Scientist: The target is an acyltransferase from Lactobacillaceae: MNVAFGLLSSYQNQGALADNVLIGLGTNGPFSMGDLDRLMNQVGKKRHVFWINTHVPTRQWQDQVNSLLDQAQKHYDNLTVINWYRYSKNHPNWFYQDKTHPTPKGSKYYSAYIVKTIVKHAKF

The starting nanobody, numbered sequentially, is: QVQLQESGGGSVQAGGSLTLSCAASGYTSRRNVLGWFRQAPGKENEGVAAILIKIGVTTYADSVKGRFTISRDNAKDTVYLRMNSLKPEDTAIYYCASIDMSLARGYFRIYWGQGTQVTVSS

This is the structural model for those sequences.
Amino acid sequence: MNVAFGLLSSYQNQGALADNVLIGLGTNGPFSMGDLDRLMNQVGKKRHVFWINTHVPTRQWQDQVNSLLDQAQKHYDNLTVINWYRYSKNHPNWFYQDKTHPTPKGSKYYSAYIVKTIVKHAKF
Amino acid sequence: QVQLQESGGGSVQAGGSLTLSCAASGYTSRRNVLGWFRQAPGKENEGVAAILIKIGVTTYADSVKGRFTISRDNAKDTVYLRMNSLKPEDTAIYYCASIDMSLARGYFRIYWGQGTQVTVSS
């Protein structure tokens, strides 16, 4: 989370209405609703956040992180969750043996689903 | 700087076809997405179709799947939207868009064209 805040600060001067933030935090560790609220406050309401949820079935925090993101999406109208977990959970052949890192095939589906969600929810 | 110029809009009767084109320049093809969005009067914009330039993967809104086809001509830096079986609900201003995306950077921009009107009468 702290590295993400530093990077966001350096990028915030990227322009006006078309600023979009793509986040994939939660695969390497959990975060709190307080952490999410801080990030959303730093981004501001004029920017849209696309947050990829996590597929890490070997880790105990997967369900906590994904449930937290589902709750946050209902609270923030500028937050869209890219539900990679739901899209990928029935495709074990998209992942290596760690069940988390996508194979080349899985990476194509990952990128395609990110774009599909962005195109579906991006606003002027 | 990305520049986008749409053409091919107009009026057509329901069941008809139109092809929109968008000349795109000033973008990098490495991680760019080209696509079409539309906005009907009094409504929010909606994504219609997109293509990931490097790998050629396409996506469609459910409302147009099977009727619309996105394609591109790499030699001309042009993206097309072939619209078949048009319905009055397809009436909207159609915008070409370029998404300059880098997953490693954690942000992206959407560049919008000027828009072209499509009107489908019953």

Colleague: All structures and binding changes here are computed rather than measured, reflecting how a structure prediction model rates each variant's interface.

Scientist: What happens with L52F in the binder's CDR2 and I110P in CDR3?

Colleague: The pair is predicted to diminish binding. Phe52 keeps leucine's contact with target Val115 and adds Ser111, while position 110 remains at the fringe of the interface. The binder's framework loses contacts, including Asn45's hydrogen bond to target Ala122. This variant cannot separate the two mutations, and the starting design remains the template.

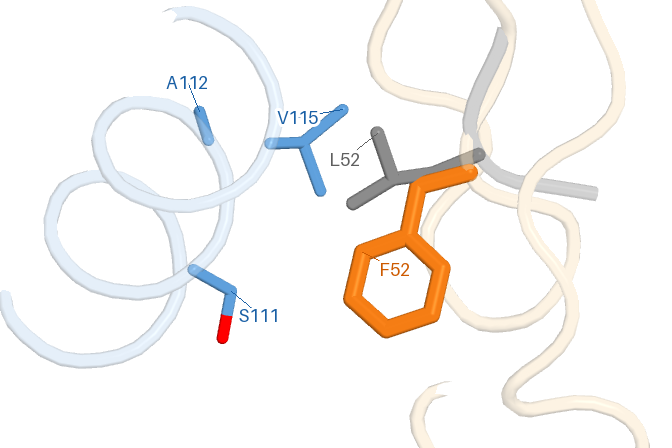
L52F is shown by target Ser111, Ala112 and Val115, with the old side chain gray, the new one orange and target residues blue. These views use one predicted model apiece and draw its polar contacts as dashes; the text follows the consensus of the predictions, so the two can differ.

Scientist: And L52W with L103V in CDR3?

Colleague: The predicted effect is neutral, so neither is kept. Trp52 adds target Ser111 alongside Val115, but the shorter Val103 gives up leucine's packing against target Leu22 and Ile114. A gain and a loss may cancel.

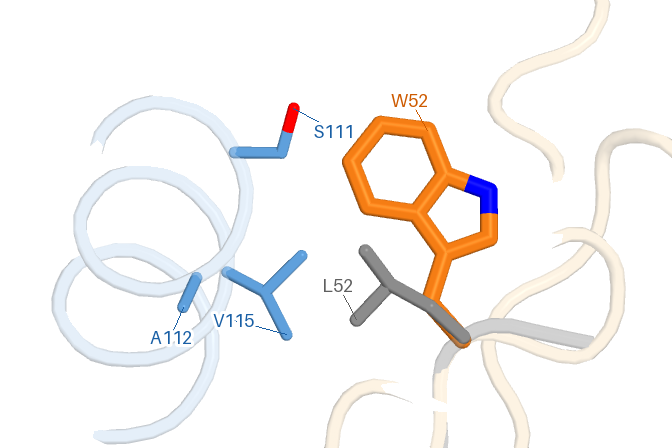
L52W is shown beside target Ser111, Ala112 and Val115.

Scientist: What about G106K in CDR3?

Colleague: It is predicted to be tolerated, without displacing the template. Like glycine, Lys106 forms a backbone-to-backbone hydrogen bond with target Leu22. Its side chain also rests against target Tyr11, to no evident benefit.

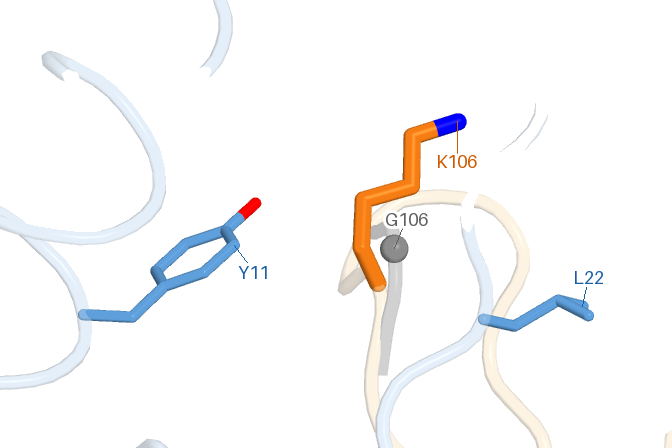
G106K appears with target Tyr11 and Leu22.

Scientist: How does T59L in CDR2 fare?

Colleague: Predicted binding hardly changes, and threonine stays. Both residues contact target Lys116. Leucine also reaches neighboring Val115, but that extra hydrophobic contact appears to add little.

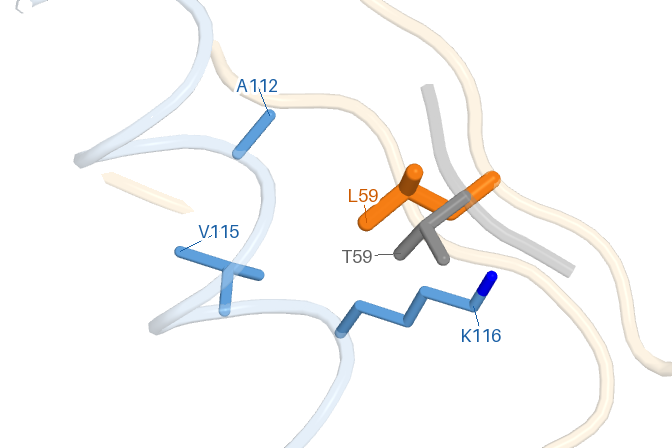
T59L is drawn with target Ala112, Val115 and Lys116.

Scientist: What does G106Y do?

Colleague: The predicted effect is neutral, leaving the template as it is. Tyr106 retains the backbone bond and reaches target Leu7, while its loop neighbors pick up target Leu8, Tyr11 and Val21. Binder Leu103, however, loses target Leu22, which may offset those gains.

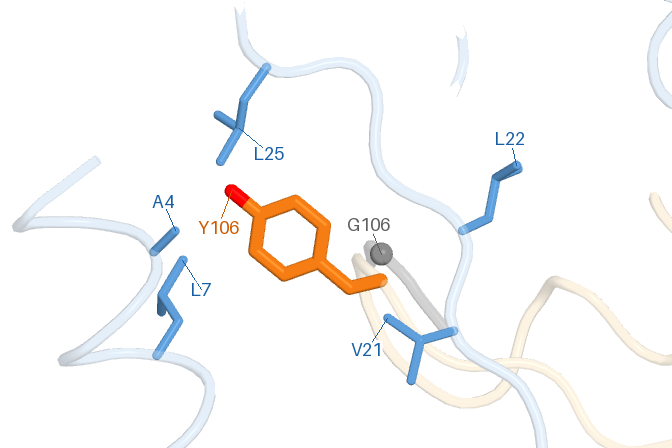
G106Y is shown near target Leu7, Val21 and Leu22.

Scientist: And G106F?

Colleague: It too is predicted to be tolerated, and is not adopted. The backbone bond persists, and the ring lies against target Leu7, Leu8 and Tyr11. Again binder Leu103 loses target Leu22, suggesting that an aromatic ring here redistributes the loop's packing without improving it.

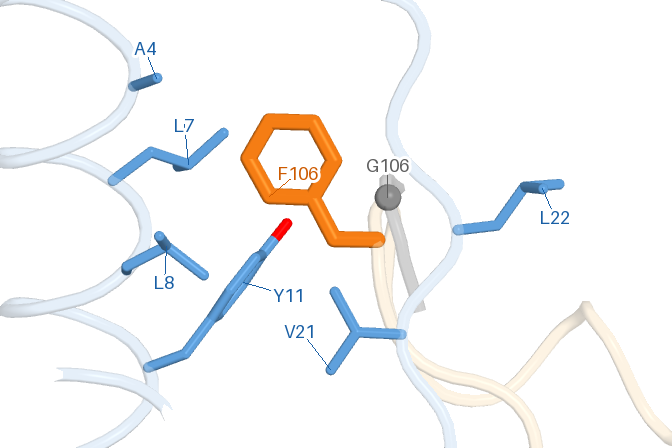
G106F appears with target Leu7, Leu8, Tyr11 and Leu22.

Scientist: What comes of V57L in CDR2?

Colleague: Binding is predicted to stay about level, so the template stands. Valine only grazes target Ala112, whereas the longer leucine settles against it. Alanine offers little surface to bury, which may limit the return.

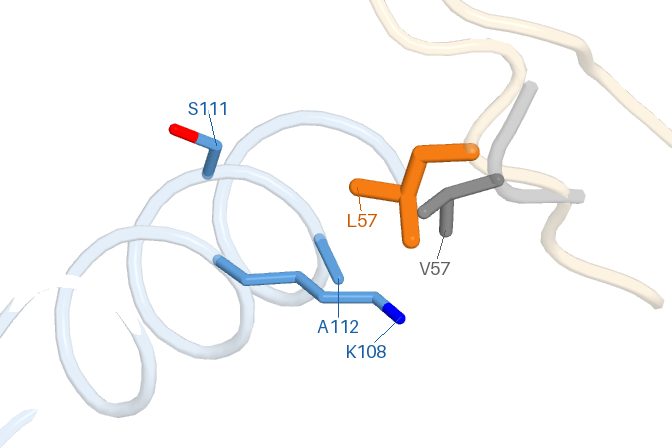
V57L is drawn beside target Lys108, Ser111 and Ala112.

Scientist: What about L52D together with R109F in CDR3?

Colleague: That is predicted to be severely damaging, and both are dropped. No reliable binding arrangement emerges, so only the old contacts offer clues. Leu52 sits against target Val115, a nonpolar neighbor poorly suited to charged aspartate. Arg109 contacts target Gln14 and forms a salt bridge with Asp19, which phenylalanine cannot do. Either mutation, or both, could be responsible.

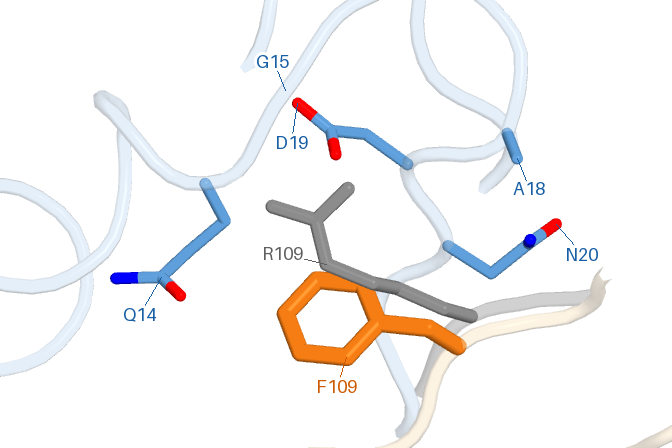
R109F is overlaid on the template's pose near target Gln14, Asp19 and Asn20.

Scientist: And F108V in CDR3?

Colleague: It is predicted to boost binding, and this variant becomes the template. Val108 keeps the backbone hydrogen bond to target Asn20 and the packing against Asn20, Leu22 and Ile118, but loses Phe50. Meanwhile binder Met101 gains target Ile114 and Val115, and binder Ile55 gains target Lys108. The smaller side chain may let the loops settle better against that helix.

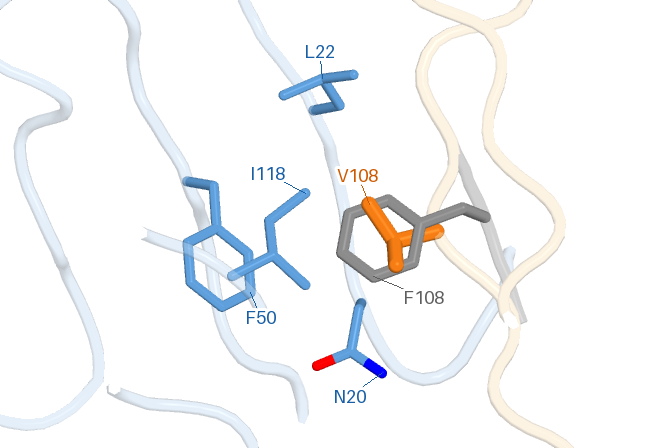
F108V is shown with target Asn20, Leu22, Phe50 and Ile118.

Scientist: How does G106N fare on that template?

Colleague: The predicted effect is positive, and Asn106 is carried forward. It preserves glycine's backbone bond to target Leu22, and its side chain adds a hydrogen bond to that residue's backbone. A short amide seems well suited to this strand, though lysine and the aromatics appear only on the earlier template, so the comparison is imperfect.

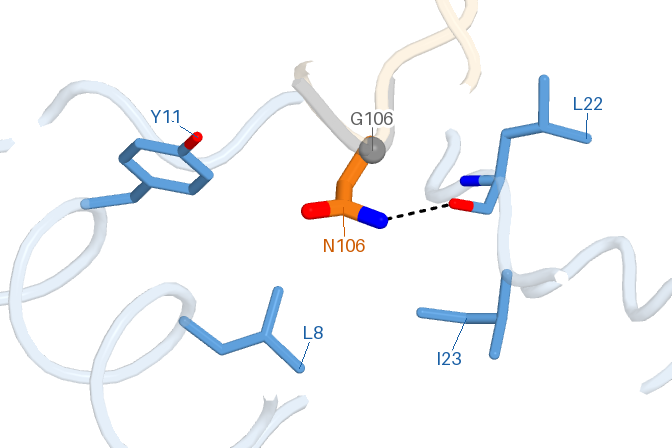
G106N appears beside target Tyr11, Leu22 and Ile23.

Scientist: What happens with Y107W and I110T, both in CDR3?

Colleague: They are predicted to diminish binding sharply, and neither stays. Where tyrosine makes only glancing contacts, Trp107 presses against target Leu7, Tyr11 and Val21, while Thr110 remains peripheral. But the binder shifts: Asn106 loses its backbone-to-backbone bond with target Leu22, and Val108 loses target Ile118. The new packing apparently cannot replace those anchors, and either mutation could drive the shift.

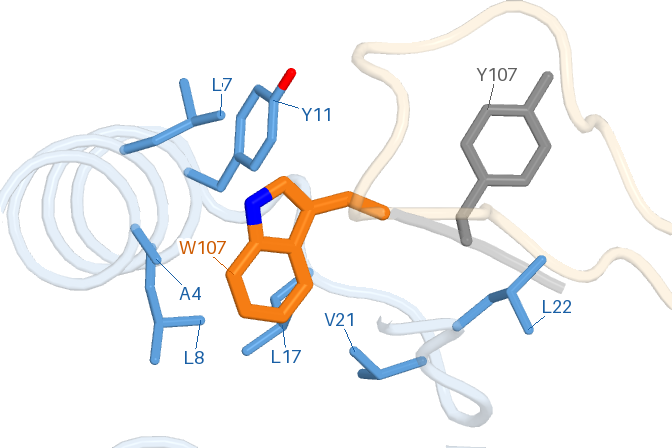
Y107W is drawn with target Leu7, Tyr11 and Val21.

Scientist: And I110P alone?

Colleague: The predicted effect is strongly negative, so isoleucine remains. Ile110 only brushes target Asn20 and Ala122, yet with proline the binder cannot be placed confidently. Proline restricts the backbone and removes its amide hydrogen, so it may disturb the shape of CDR3.

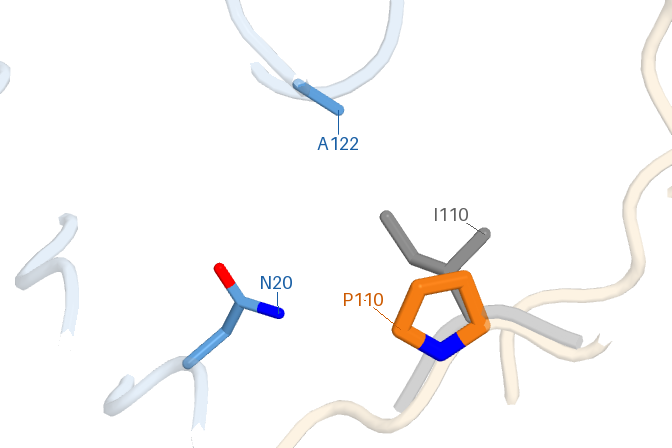
I110P is overlaid on the template's pose beside target Asn20 and Ala122.

Scientist: What does L52I do?

Colleague: It is predicted to be tolerated, with no change of template. Leucine here contacts target Ser111 and Val115, while isoleucine contacts Ala112 and Val115. Either hydrophobic shape seems adequate for this face of the helix.

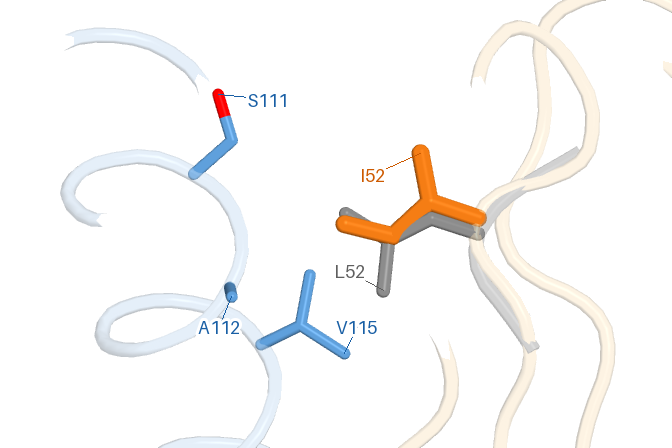
L52I is shown with target Ser111, Ala112 and Val115.

Scientist: How about V57K with M101I in CDR3?

Colleague: The combination is predicted to be advantageous and becomes the template. Lys57 exchanges valine's packing against target Lys108 for light contact, while Ile101 meets target Ile118 in place of methionine's Ile114 and Val115. Binder Leu52 also gains target Ala112, and Asn106 gains a hydrogen bond to target Tyr11. Branched isoleucine may fit this hydrophobic patch better, but neither mutation can be credited alone.

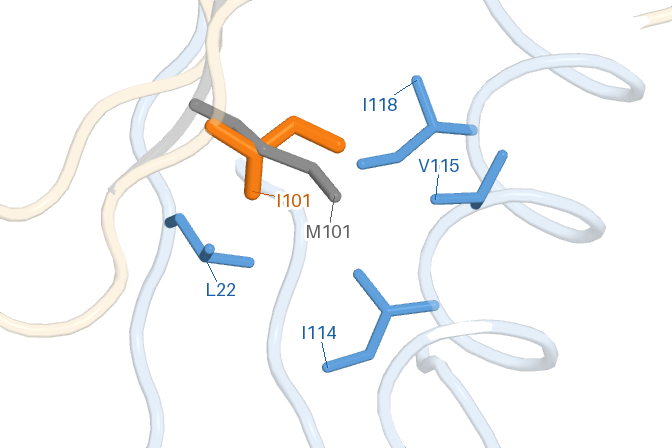
M101I appears with target Leu22, Ile114, Val115 and Ile118.

Scientist: And R105N in CDR3?

Colleague: Predicted binding is essentially unchanged, and arginine stays. Both residues hydrogen-bond to target Tyr11 through their backbone, which may explain why the side chain matters little. Binder Leu103 loses target Ile23 without an evident cost.

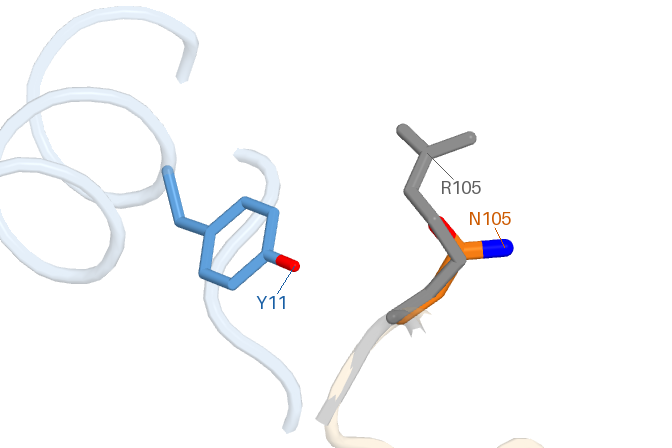
R105N is drawn beside target Tyr11.

Scientist: What about I110V?

Colleague: It is predicted to be damaging and is not kept. Valine loses isoleucine's faint contacts with target Asn20 and Ala122. Binder Gln39 also loses target Phe124, and binder Asn45 its hydrogen bond to Ala122. Since every replacement at 110 accompanies a predicted decline, isoleucine may help position the framework against the target's tail.

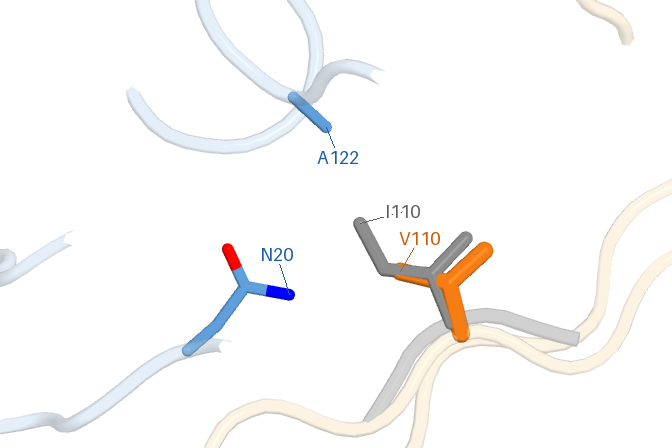
I110V is shown with target Asn20 and Ala122.

Scientist: Which design is best overall?

Colleague: The one carrying V57K, M101I, G106N and F108V. Its interface is confidently modelled, and it is predicted to bind far better than the start: QVQLQESGGGSVQAGGSLTLSCAASGYTSRRNVLGWFRQAPGKENEGVAAILIKIGKTTYADSVKGRFTISRDNAKDTVYLRMNSLKPEDTAIYYCASIDISLARNYVRIYWGQGTQVTVSS

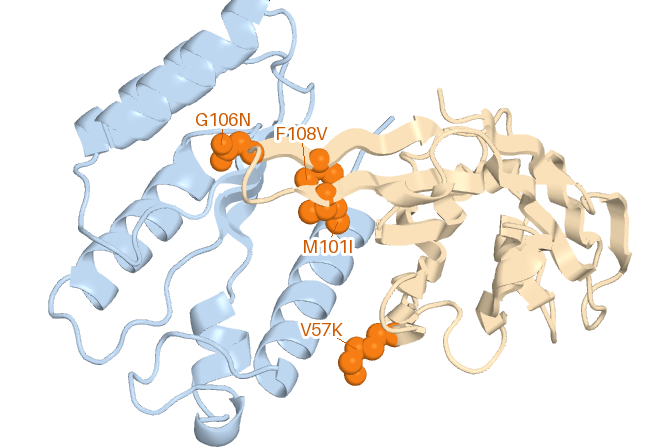
The final complex shows the target in pale blue and the binder in pale orange, with side chains that differ from the start as orange spheres.

Scientist: So what does this target want from a binder?

Colleague: The predictions favor a CDR3 whose backbone pairs with the target strand at Asn20 and Leu22, with a short hydrogen-bonding asparagine at binder position 106 and a compact valine at 108. Aliphatic side chains at 101, 103 and 108 cover the hydrophobic patch around target Leu22 and Ile118, although Ile101's advantage is seen only alongside Lys57. Binder Val33 and a hydrophobic residue at 52 meet target Val115, while framework residues Phe37, Gln39, Glu44, Asn45, Tyr95 and Trp112 hold the target's tail from Ala122 to Phe124.

The predictions disfavor replacing binder Ile110, shifting the loop off its backbone bonds, or combining aspartate at 52 with the loss of Arg109. Bulkier side chains often add contacts without improving predicted binding, so the favored route is to preserve the strand pairing and fit compact side chains around it.